Editing a minibinder against an Alistipes integrase

The target was an integrase from Alistipes, with this sequence: MTTNKTRKLIATIFTAEDMQKIRCMNRAELTAEEQFCLDLFVLGYYTGGMPLRNMAYLTADKIEGSFLDCKTVSYPKVTKMKLNSEFMKIIDRYKADTCDNYLLPIFTQEDNTQSKQERRLEQVAAMMEKTFHKIETITGFEKLTWYEARQAYVDYRLRQGDSVTVLYQMLGDAALEVDEYYWNHP

The starting design was this 68-residue minibinder: LMILYGDKKLSEKDLKEVQKKMEKENKEYLKAEYGKNQSPEFIKEQQENFAELLDKLVEQFKEYQKAQ

Backbone model:
């Protein structure tokens, strides 16, 4: 478990409402690269916290109707995920920019070995971190990390009154981190 | 389990009853959500994965109860 020691209001839970502010923020101050990073963060929210690596390896052939086949991606406990229209809008936004059979343009044509792909993932993670700092400046949030996407998803599902059982099924092993989070934020 | 029972003390028997309830609920959910479009093998795999996950969640919950 990773704690954010720099957060001023440690008792504050990141909420679905906080994510809504980010999803709907004015993008006029964002570069194209920053908008892409923001969209990746929002995809993290819609997928219950899918790691960046897992997103990078998603392929278009794994979409069958309204489902994403996650068996060949290392998202370990959900082998098929139901997609919503907002997820698909983001995918469609970047469809012309992808290479090979990838769903998102995280890897480029130059990233054609595993070693190059690992370096590219590090670059995109750094771009994400820089984008989070810019979003913090614009919105006033104290600290944003990838974890907040999952936390917002969990908060949304709970506020909707969705079954905790269904939430655990969706989260897989990430449910262990979520339960620990609630232990630490009674 | 912390979401539902974090302010409660549950016996070993209580936890086994919670596990059975959640496994049944998940089985019904998986059939309703995926039964039309996914193979029986996929659904069985999800049930087994959930049972394994739930064992882990119960063990974690027991550790937190001891820390109280």
């Amino acid at each position: 478990m990773t704690t954010n020691k720099t957060r001023k209001l440690i008792a504050t839970i990141f909420t679905a409402e906080d994510m809504q502010k980010i999803r709907c923020m004015n993008r006029a101050e964002l570069t194209a690269e920053e908008q892409f990073c923001l969209d990746l963060f929002v995809l993290g929210y819609y997928t219950g916290g899918m790691p960046l690596r897992n997103m990078a390896y998603l392929t278009a052939d794994k979409i069958e109707g309204s489902f994403l086949d996650c068996k060949t991606v290392s998202y370990p406990k959900v082998t098929k995920m139901k997609l919503n229209s907002e997820f698909m809008k983001i995918i469609d936004r970047y469809k012309a920019d992808t290479c090979d059979n990838y769903l998102l343009p995280i890897f480029t044509q130059e990233d054609n070995t595993q070693s190059k792909q690992e370096r590219r993932l590090e670059q995109v993670a750094a771009m994400m971190e820089k984008t989070f700092h810019k979003i913090e400046t614009i919105t006033g949030f104290e600290k944003l990390t990838w974890y907040e996407a999952r936390q917002a998803y969990v908060d949304y599902r709970l506020r909707q009154g969705d079954s905790v059982t269904v939430l655990y099924q969706m989260l897989g092993d990430a449910a262990l981190e979520v339960d620990e989070y609630y232990w630490n934020h009674p | 389990l912390m979401i539902l029972y974090g302010d409660k003390k549950l016996s070993e028997k209580d936890l086994k009853e919670v596990q059975k309830k959640m496994e049944k609920e998940n089985k019904e959910y998986l059939k309703a959500e995926y039964g039309k479009n996914q193979s029986p093998e996929f659904i069985k795999e999800q049930q087994e994965n959930f049972a394994e996950l739930l064992d882990k969640l119960v063990e974690q919950f027991k550790e937190y109860q001891k820390a109280q």

All structures and binding effects described here were predicted by computation, and none was measured in a laboratory.

The first candidate carried Glu25→Asp in the binder's first helix, where the glutamate hydrogen-bonded to target Ser163 and Thr165 and rested against the latter. The complex was predicted to form about as readily, so the starting design remained the baseline. The shorter aspartate only grazed Thr165, which suggested that those hydrogen bonds were dispensable.

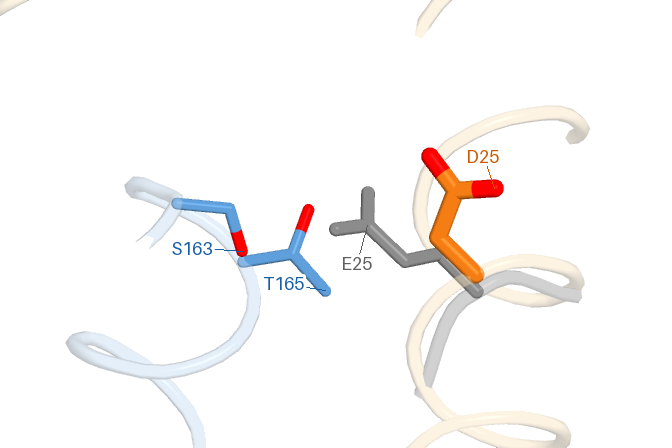
Glu25→Asp beside target Ser163 and Thr165, with the old side chain in gray, the new one in orange and target residues in blue. Each close-up shows one of several predicted models, with close polar atoms joined by dashes; the text follows the consensus of the predictions, so the two can differ.

Met22→Arg replaced a first-helix methionine that lay against target Thr165 and Tyr168. Predicted binding worsened sharply. The binder could no longer be placed reliably, so there were no new contacts to inspect, but a long, charged side chain was probably a poor substitute for methionine against a threonine and an aromatic ring.

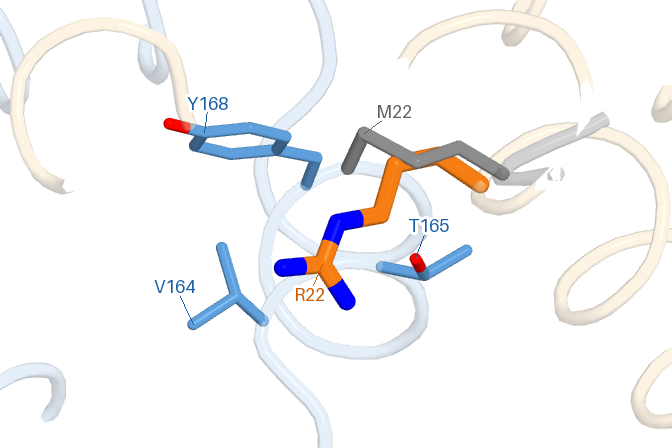
Met22→Arg overlaid on the baseline pose, with target Val164, Thr165 and Tyr168.

Near the end of the binder's second helix, Tyr64→Ser removed a ring that leaned on target Glu180 and Trp183. Adding this edit was expected to make binding little different, and the baseline stayed. Serine made no lasting target contact, while binder Tyr34 gained packing and a hydrogen bond to the backbone at target Lys80. Either the lost ring contributed little or those gains offset it.

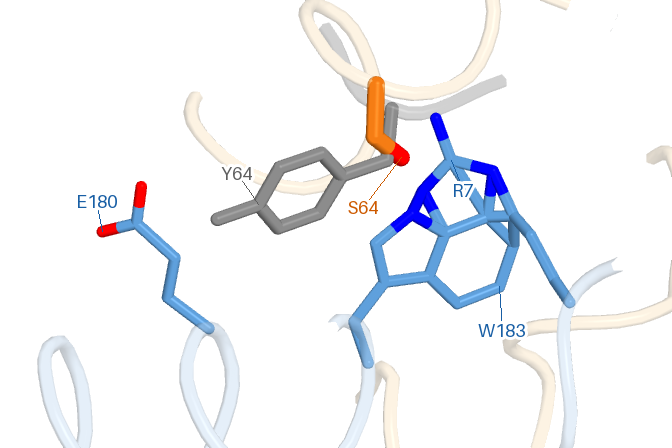
Tyr64→Ser with target Arg7, Glu180 and Trp183.

Tyr34→Asp changed a first-helix tyrosine that sat against target Phe67. In sum, the prediction was a large setback. No trustworthy arrangement of the complex emerged. A small carboxylate prefers water to an aromatic neighbor, and it presumably could not replace the broad surface of the ring.

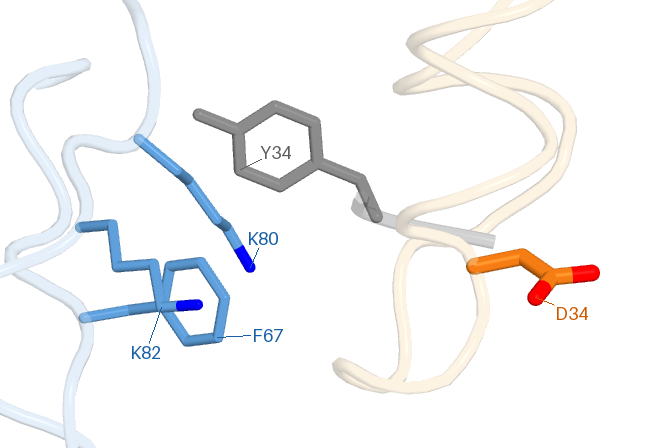
Tyr34→Asp overlaid on the baseline pose, with target Phe67, Lys80 and Lys82.

The next candidate, Leu57→Asp, altered a second-helix leucine nestled among target Tyr168, Ala175, Leu176 and Asp179. The complex was predicted to form far less readily. Aspartate kept only the packing against Leu176 and brought its negative charge close to Asp179. Binder Tyr29 and Tyr34 gained contacts, while Asn26, Gln46 and Leu53 lost some. The likely cause was lost hydrophobic packing compounded by charge repulsion.

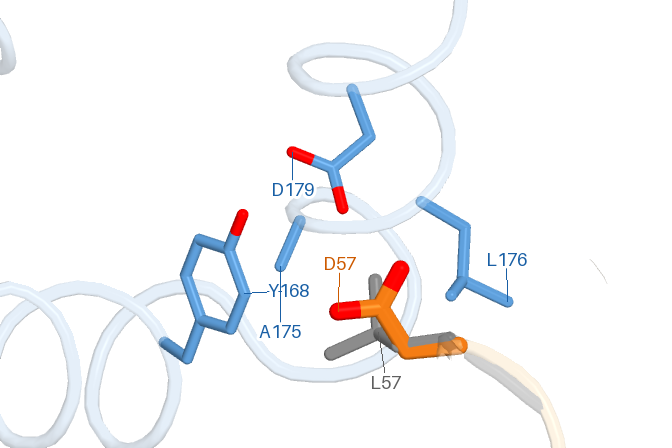
Leu57→Asp with target Tyr168, Ala175, Leu176 and Asp179.

Phe50→Pro fell in the same helix, where the phenylalanine covered target Thr165, Tyr168 and Gln169. Modelled binding worsened greatly, and the binder had no dependable position on the target. Proline both removes the aromatic ring and lacks the backbone NH that a helix needs, so lost packing and a distorted helix were each plausible explanations.

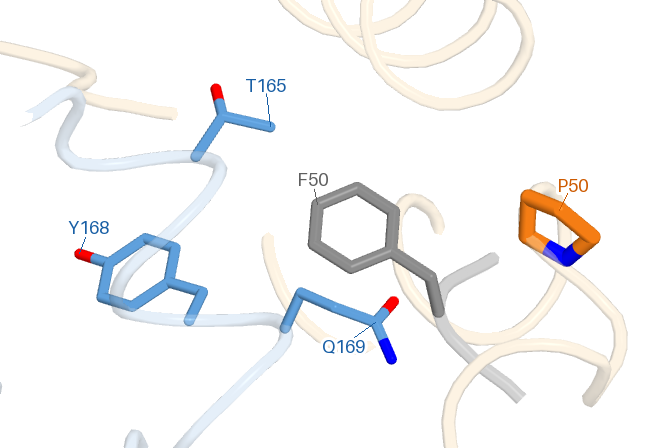
Phe50→Pro overlaid on the baseline pose, with target Thr165, Tyr168 and Gln169.

Glu25→Pro replaced the binder glutamate that hydrogen-bonded to target Ser163 and Thr165. This edit was expected to make binding much weaker, and it left the docking uncertain. Since aspartate had given up the same hydrogen bonds at no evident cost, disruption of the first helix was the more likely reason.

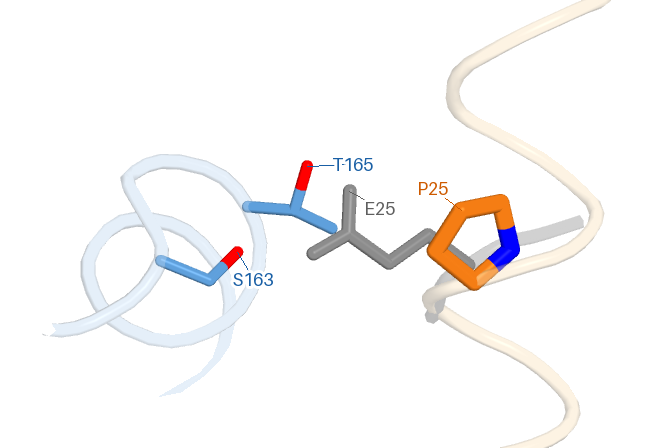
Glu25→Pro overlaid on the baseline pose, with target Ser163 and Thr165.

In the binder's N-terminal loop, Ile3→Phe enlarged a side chain that touched target Leu158, Val164 and Tyr182. It amounted to a neutral change in predicted binding and was not kept. Phenylalanine retained those partners and also reached target Leu167 and Val178. This hydrophobic patch apparently had room for a ring, although the extra contact brought no clear benefit.

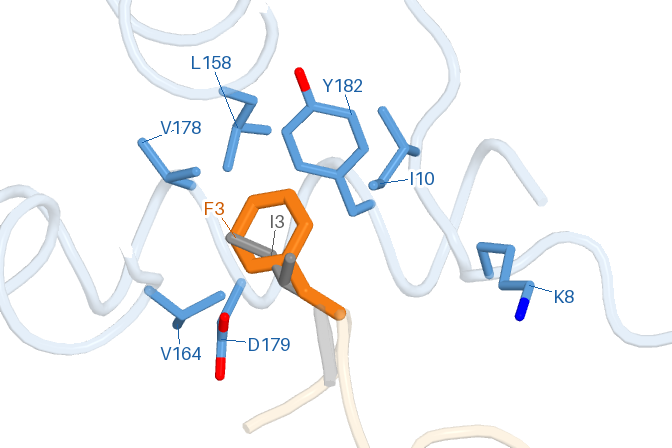
Ile3→Phe with target Lys8, Ile10, Leu158, Val164, Val178, Asp179 and Tyr182.

One residue along, Leu4→Asp changed a leucine that rested on target Val164. The complex was computed to form much less readily, with no reliable binding geometry. Valine's side chain offers a carboxylate nothing in return for shedding its water, so this modest-looking contact may have needed to stay nonpolar. The leucine could also have helped position the loop.

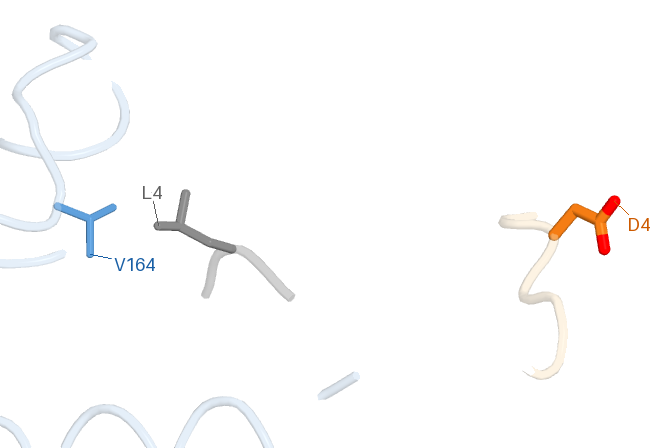
Leu4→Asp overlaid on the baseline pose, with target Val164.

Met22→Lys revisited the binder methionine lying against target Thr165 and Tyr168. Binding worsened severely in the prediction, and the binder's placement was unresolved. Lysine is unbranched and flexible like methionine, which pointed to the charge it shares with arginine as the probable difficulty.

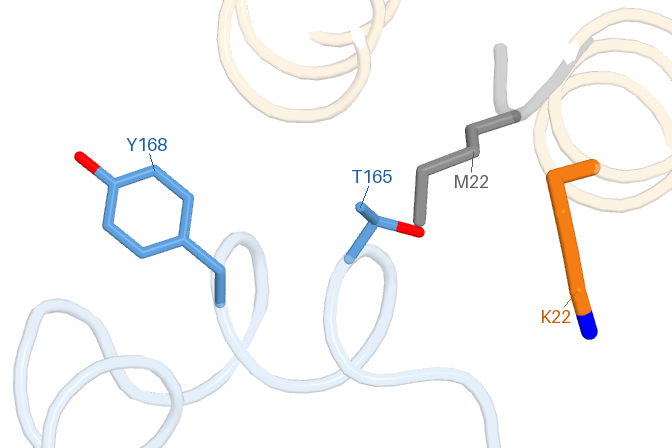
Met22→Lys with target Thr165 and Tyr168.

Glu25→Leu put a hydrocarbon side chain where the binder's glutamate had met the hydroxyls of target Ser163 and Thr165. Adding it was predicted to make binding far weaker, and no convincing docked structure resulted. Leucine suits helices, so the explanation offered for proline did not apply. Given that aspartate was tolerated, the position perhaps needed polarity or negative charge even without direct hydrogen bonds.

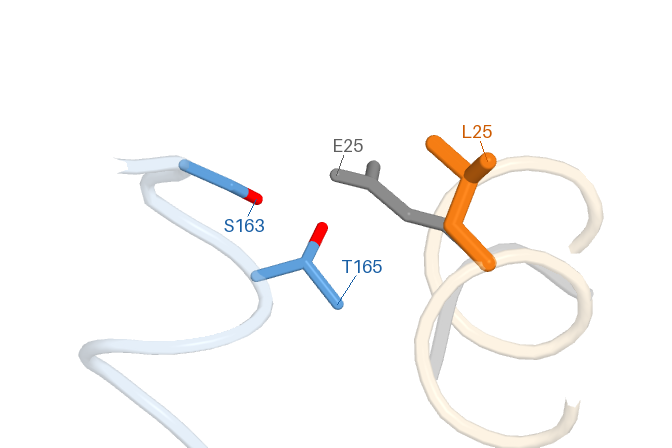
Glu25→Leu overlaid on the baseline pose, with target Ser163 and Thr165.

Met22→Glu placed an acid at the binder's contact with target Thr165 and Tyr168. The computed result was a setback, though a smaller one than with arginine or lysine. Glutamate made hydrogen bonds to Thr165, including one involving backbone, but lost the methionine's packing. Binder Asn26 and Gln46 lost contacts with target Gln169, while Tyr34 gained some with target Val78 and Lys80. The new bonds may have softened the loss, but neither charge seemed to replace a nonpolar surface.

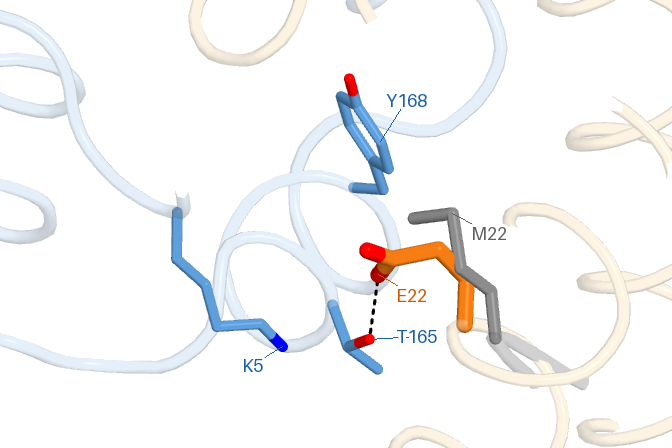
Met22→Glu with target Lys5, Thr165 and Tyr168.

At the end of the binder's first helix, Asn37→Glu replaced an asparagine that only brushed target Phe67. The complex was predicted to form more readily, and this candidate became the baseline. Glutamate hydrogen-bonded to target Ser66 and lay against Phe67, plausibly because its extra methylene gave it more reach. Binder Tyr34 also gained a hydrogen bond to the backbone of target Lys80, while binder Asn26 lost its packing against Thr165 and binder Gln46 its bond to Gln169.

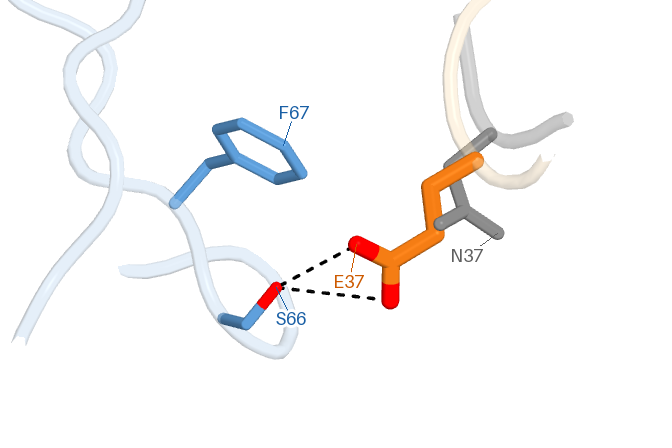
Asn37→Glu with target Ser66 and Phe67.

On that baseline, Gln38→Glu changed the adjacent loop residue, whose amide side chain had hydrogen-bonded to target Lys80 and lain along it. Predicted binding improved, and the baseline now carried both glutamates. Glu38 took different partners, forming a salt bridge with target Lys71 and resting on Thr79. Binder Tyr34 also settled against Thr79 and gave up its bond to Lys80, and binder Asn26 regained its packing on target Thr165. Glutamine and glutamate are nearly the same shape, so the gain probably came from placing negative charge by a lysine-rich stretch of the target.

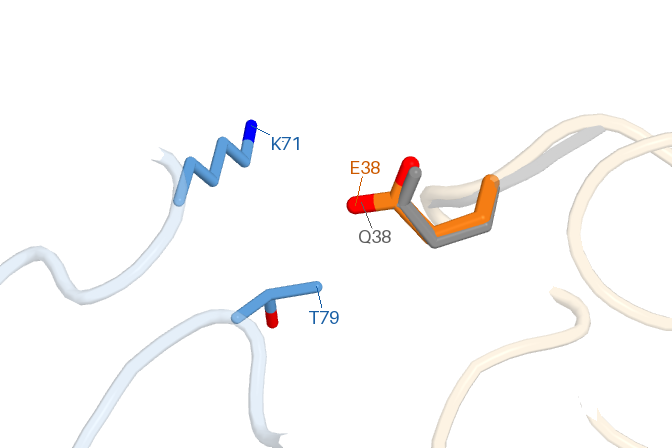
Gln38→Glu with target Lys71 and Thr79, the previous binder overlaid on the new pose.

Phe42→Tyr added a hydroxyl to a second-helix ring that sat on target Thr79. The edit was expected to leave binding about the same and was not carried forward. Tyrosine made the same contact, suggesting that the ring did the work and the hydroxyl added little.

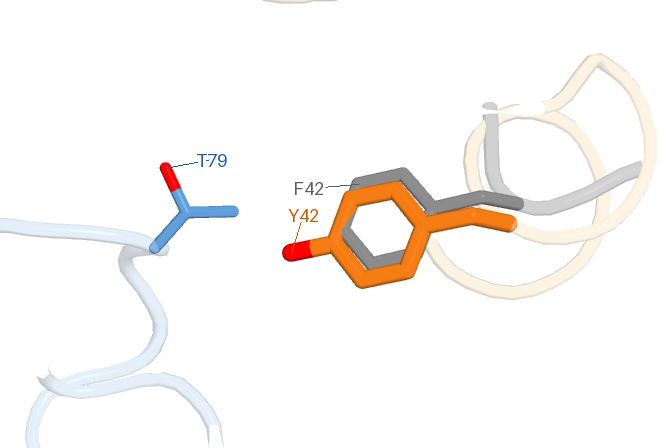
Phe42→Tyr with target Thr79.

Tyr34→Lys replaced the binder tyrosine that by now leaned on target Thr79. The prediction amounted to a major setback. Lysine found no stable partner, and the binder shifted on the target. Its Leu1 and Met2 lost backbone hydrogen bonds to target Tyr168 and Asp179, respectively, while new packing appeared at target Arg159, Tyr182 and Trp183. Because aspartate had also fared badly here, loss of the ring was a likelier cause than the sign of the charge.

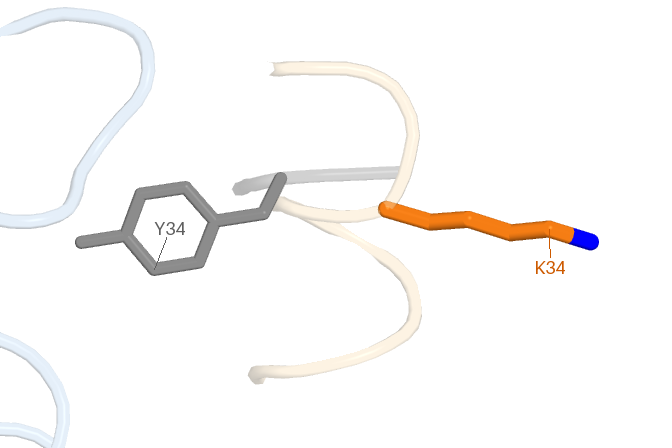
Tyr34→Lys, with the baseline binder overlaid on the new pose and no target residue near enough to draw.

Leu57→Val shortened the binder side chain set among target Tyr168, Ala175, Leu176 and Asp179. The complex was predicted to form about as readily, and the baseline was unchanged. Valine still touched Tyr168 and Leu176 but no longer reached the others. Set beside the aspartate result, this suggested that nonpolar character mattered more than filling the whole site.

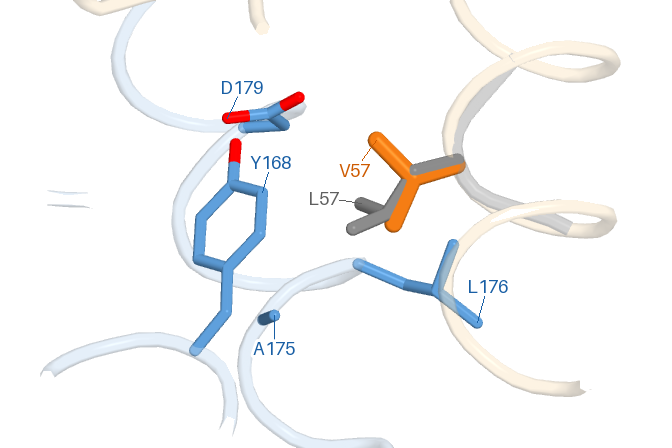
Leu57→Val with target Tyr168, Ala175, Leu176 and Asp179.

Ile3→Val trimmed a carbon from the binder residue touching target Leu158, Val164 and Tyr182. Modelled binding held, and the edit was not kept. Valine reached the same partners, so, taken with phenylalanine, the patch seemed to accept hydrophobic side chains of quite different sizes.

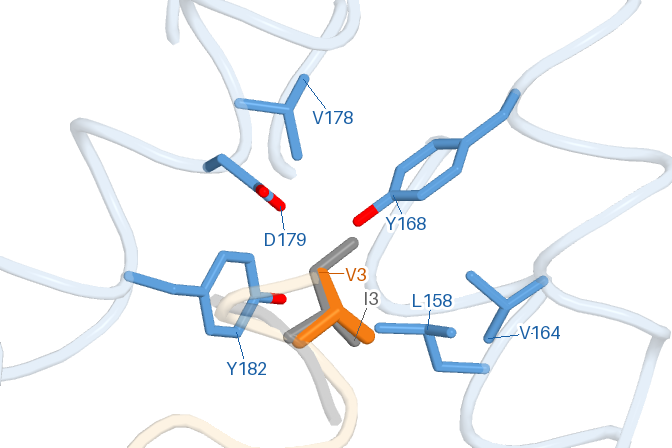
Ile3→Val with target Leu158, Val164, Tyr168, Val178, Asp179 and Tyr182.

The best design overall combined Asn37→Glu and Gln38→Glu and was predicted to bind far better than the starting one. Its sequence was: LMILYGDKKLSEKDLKEVQKKMEKENKEYLKAEYGKEESPEFIKEQQENFAELLDKLVEQFKEYQKAQ

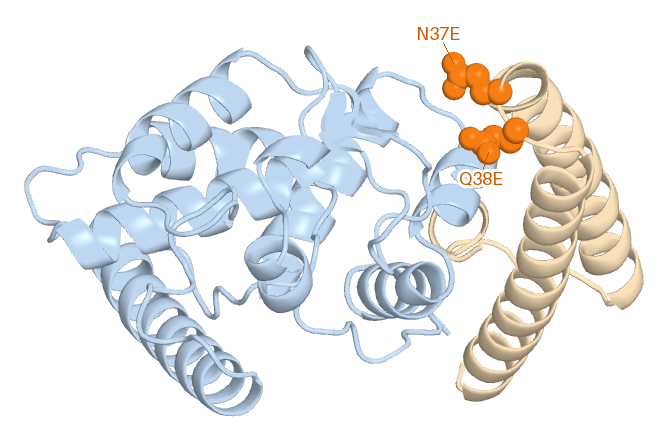
The final complex, with the target in pale blue, the binder in pale orange and the side chains from Asn37→Glu and Gln38→Glu as orange spheres.

The predictions favored a binder that laid nonpolar side chains over the target's helical surface from Leu158 to Trp183. Binder Met22 and Phe50 covered target Thr165 and Tyr168, binder Leu57 met Tyr168 and Leu176, and binder Ile3 and Leu4 gathered around Val164. Size was negotiable at positions 3 and 57 among the hydrophobic residues tried. The backbone hydrogen bonds of binder Leu1 and Met2, the bond from binder Asn26 to target Gln169 and the salt bridge from binder Lys56 to target Asp173 were also present in the final model, though no edit tested them directly.

Near the turn between the binder's helices, the predictions favored keeping Tyr34, accepted phenylalanine or tyrosine at 42, and preferred glutamates at 37 and 38. Glu38 paired with target Lys71, whereas Glu37 showed no steady contact in the final model, leaving its role there uncertain. Position 25 did about equally well with either acid, and the ring at 64 appeared dispensable. The changes to avoid, by these predictions, were either charge at 22, aspartate at 4 or 57, a charged residue in place of Tyr34, leucine at 25, and proline at the helical positions 25 and 50.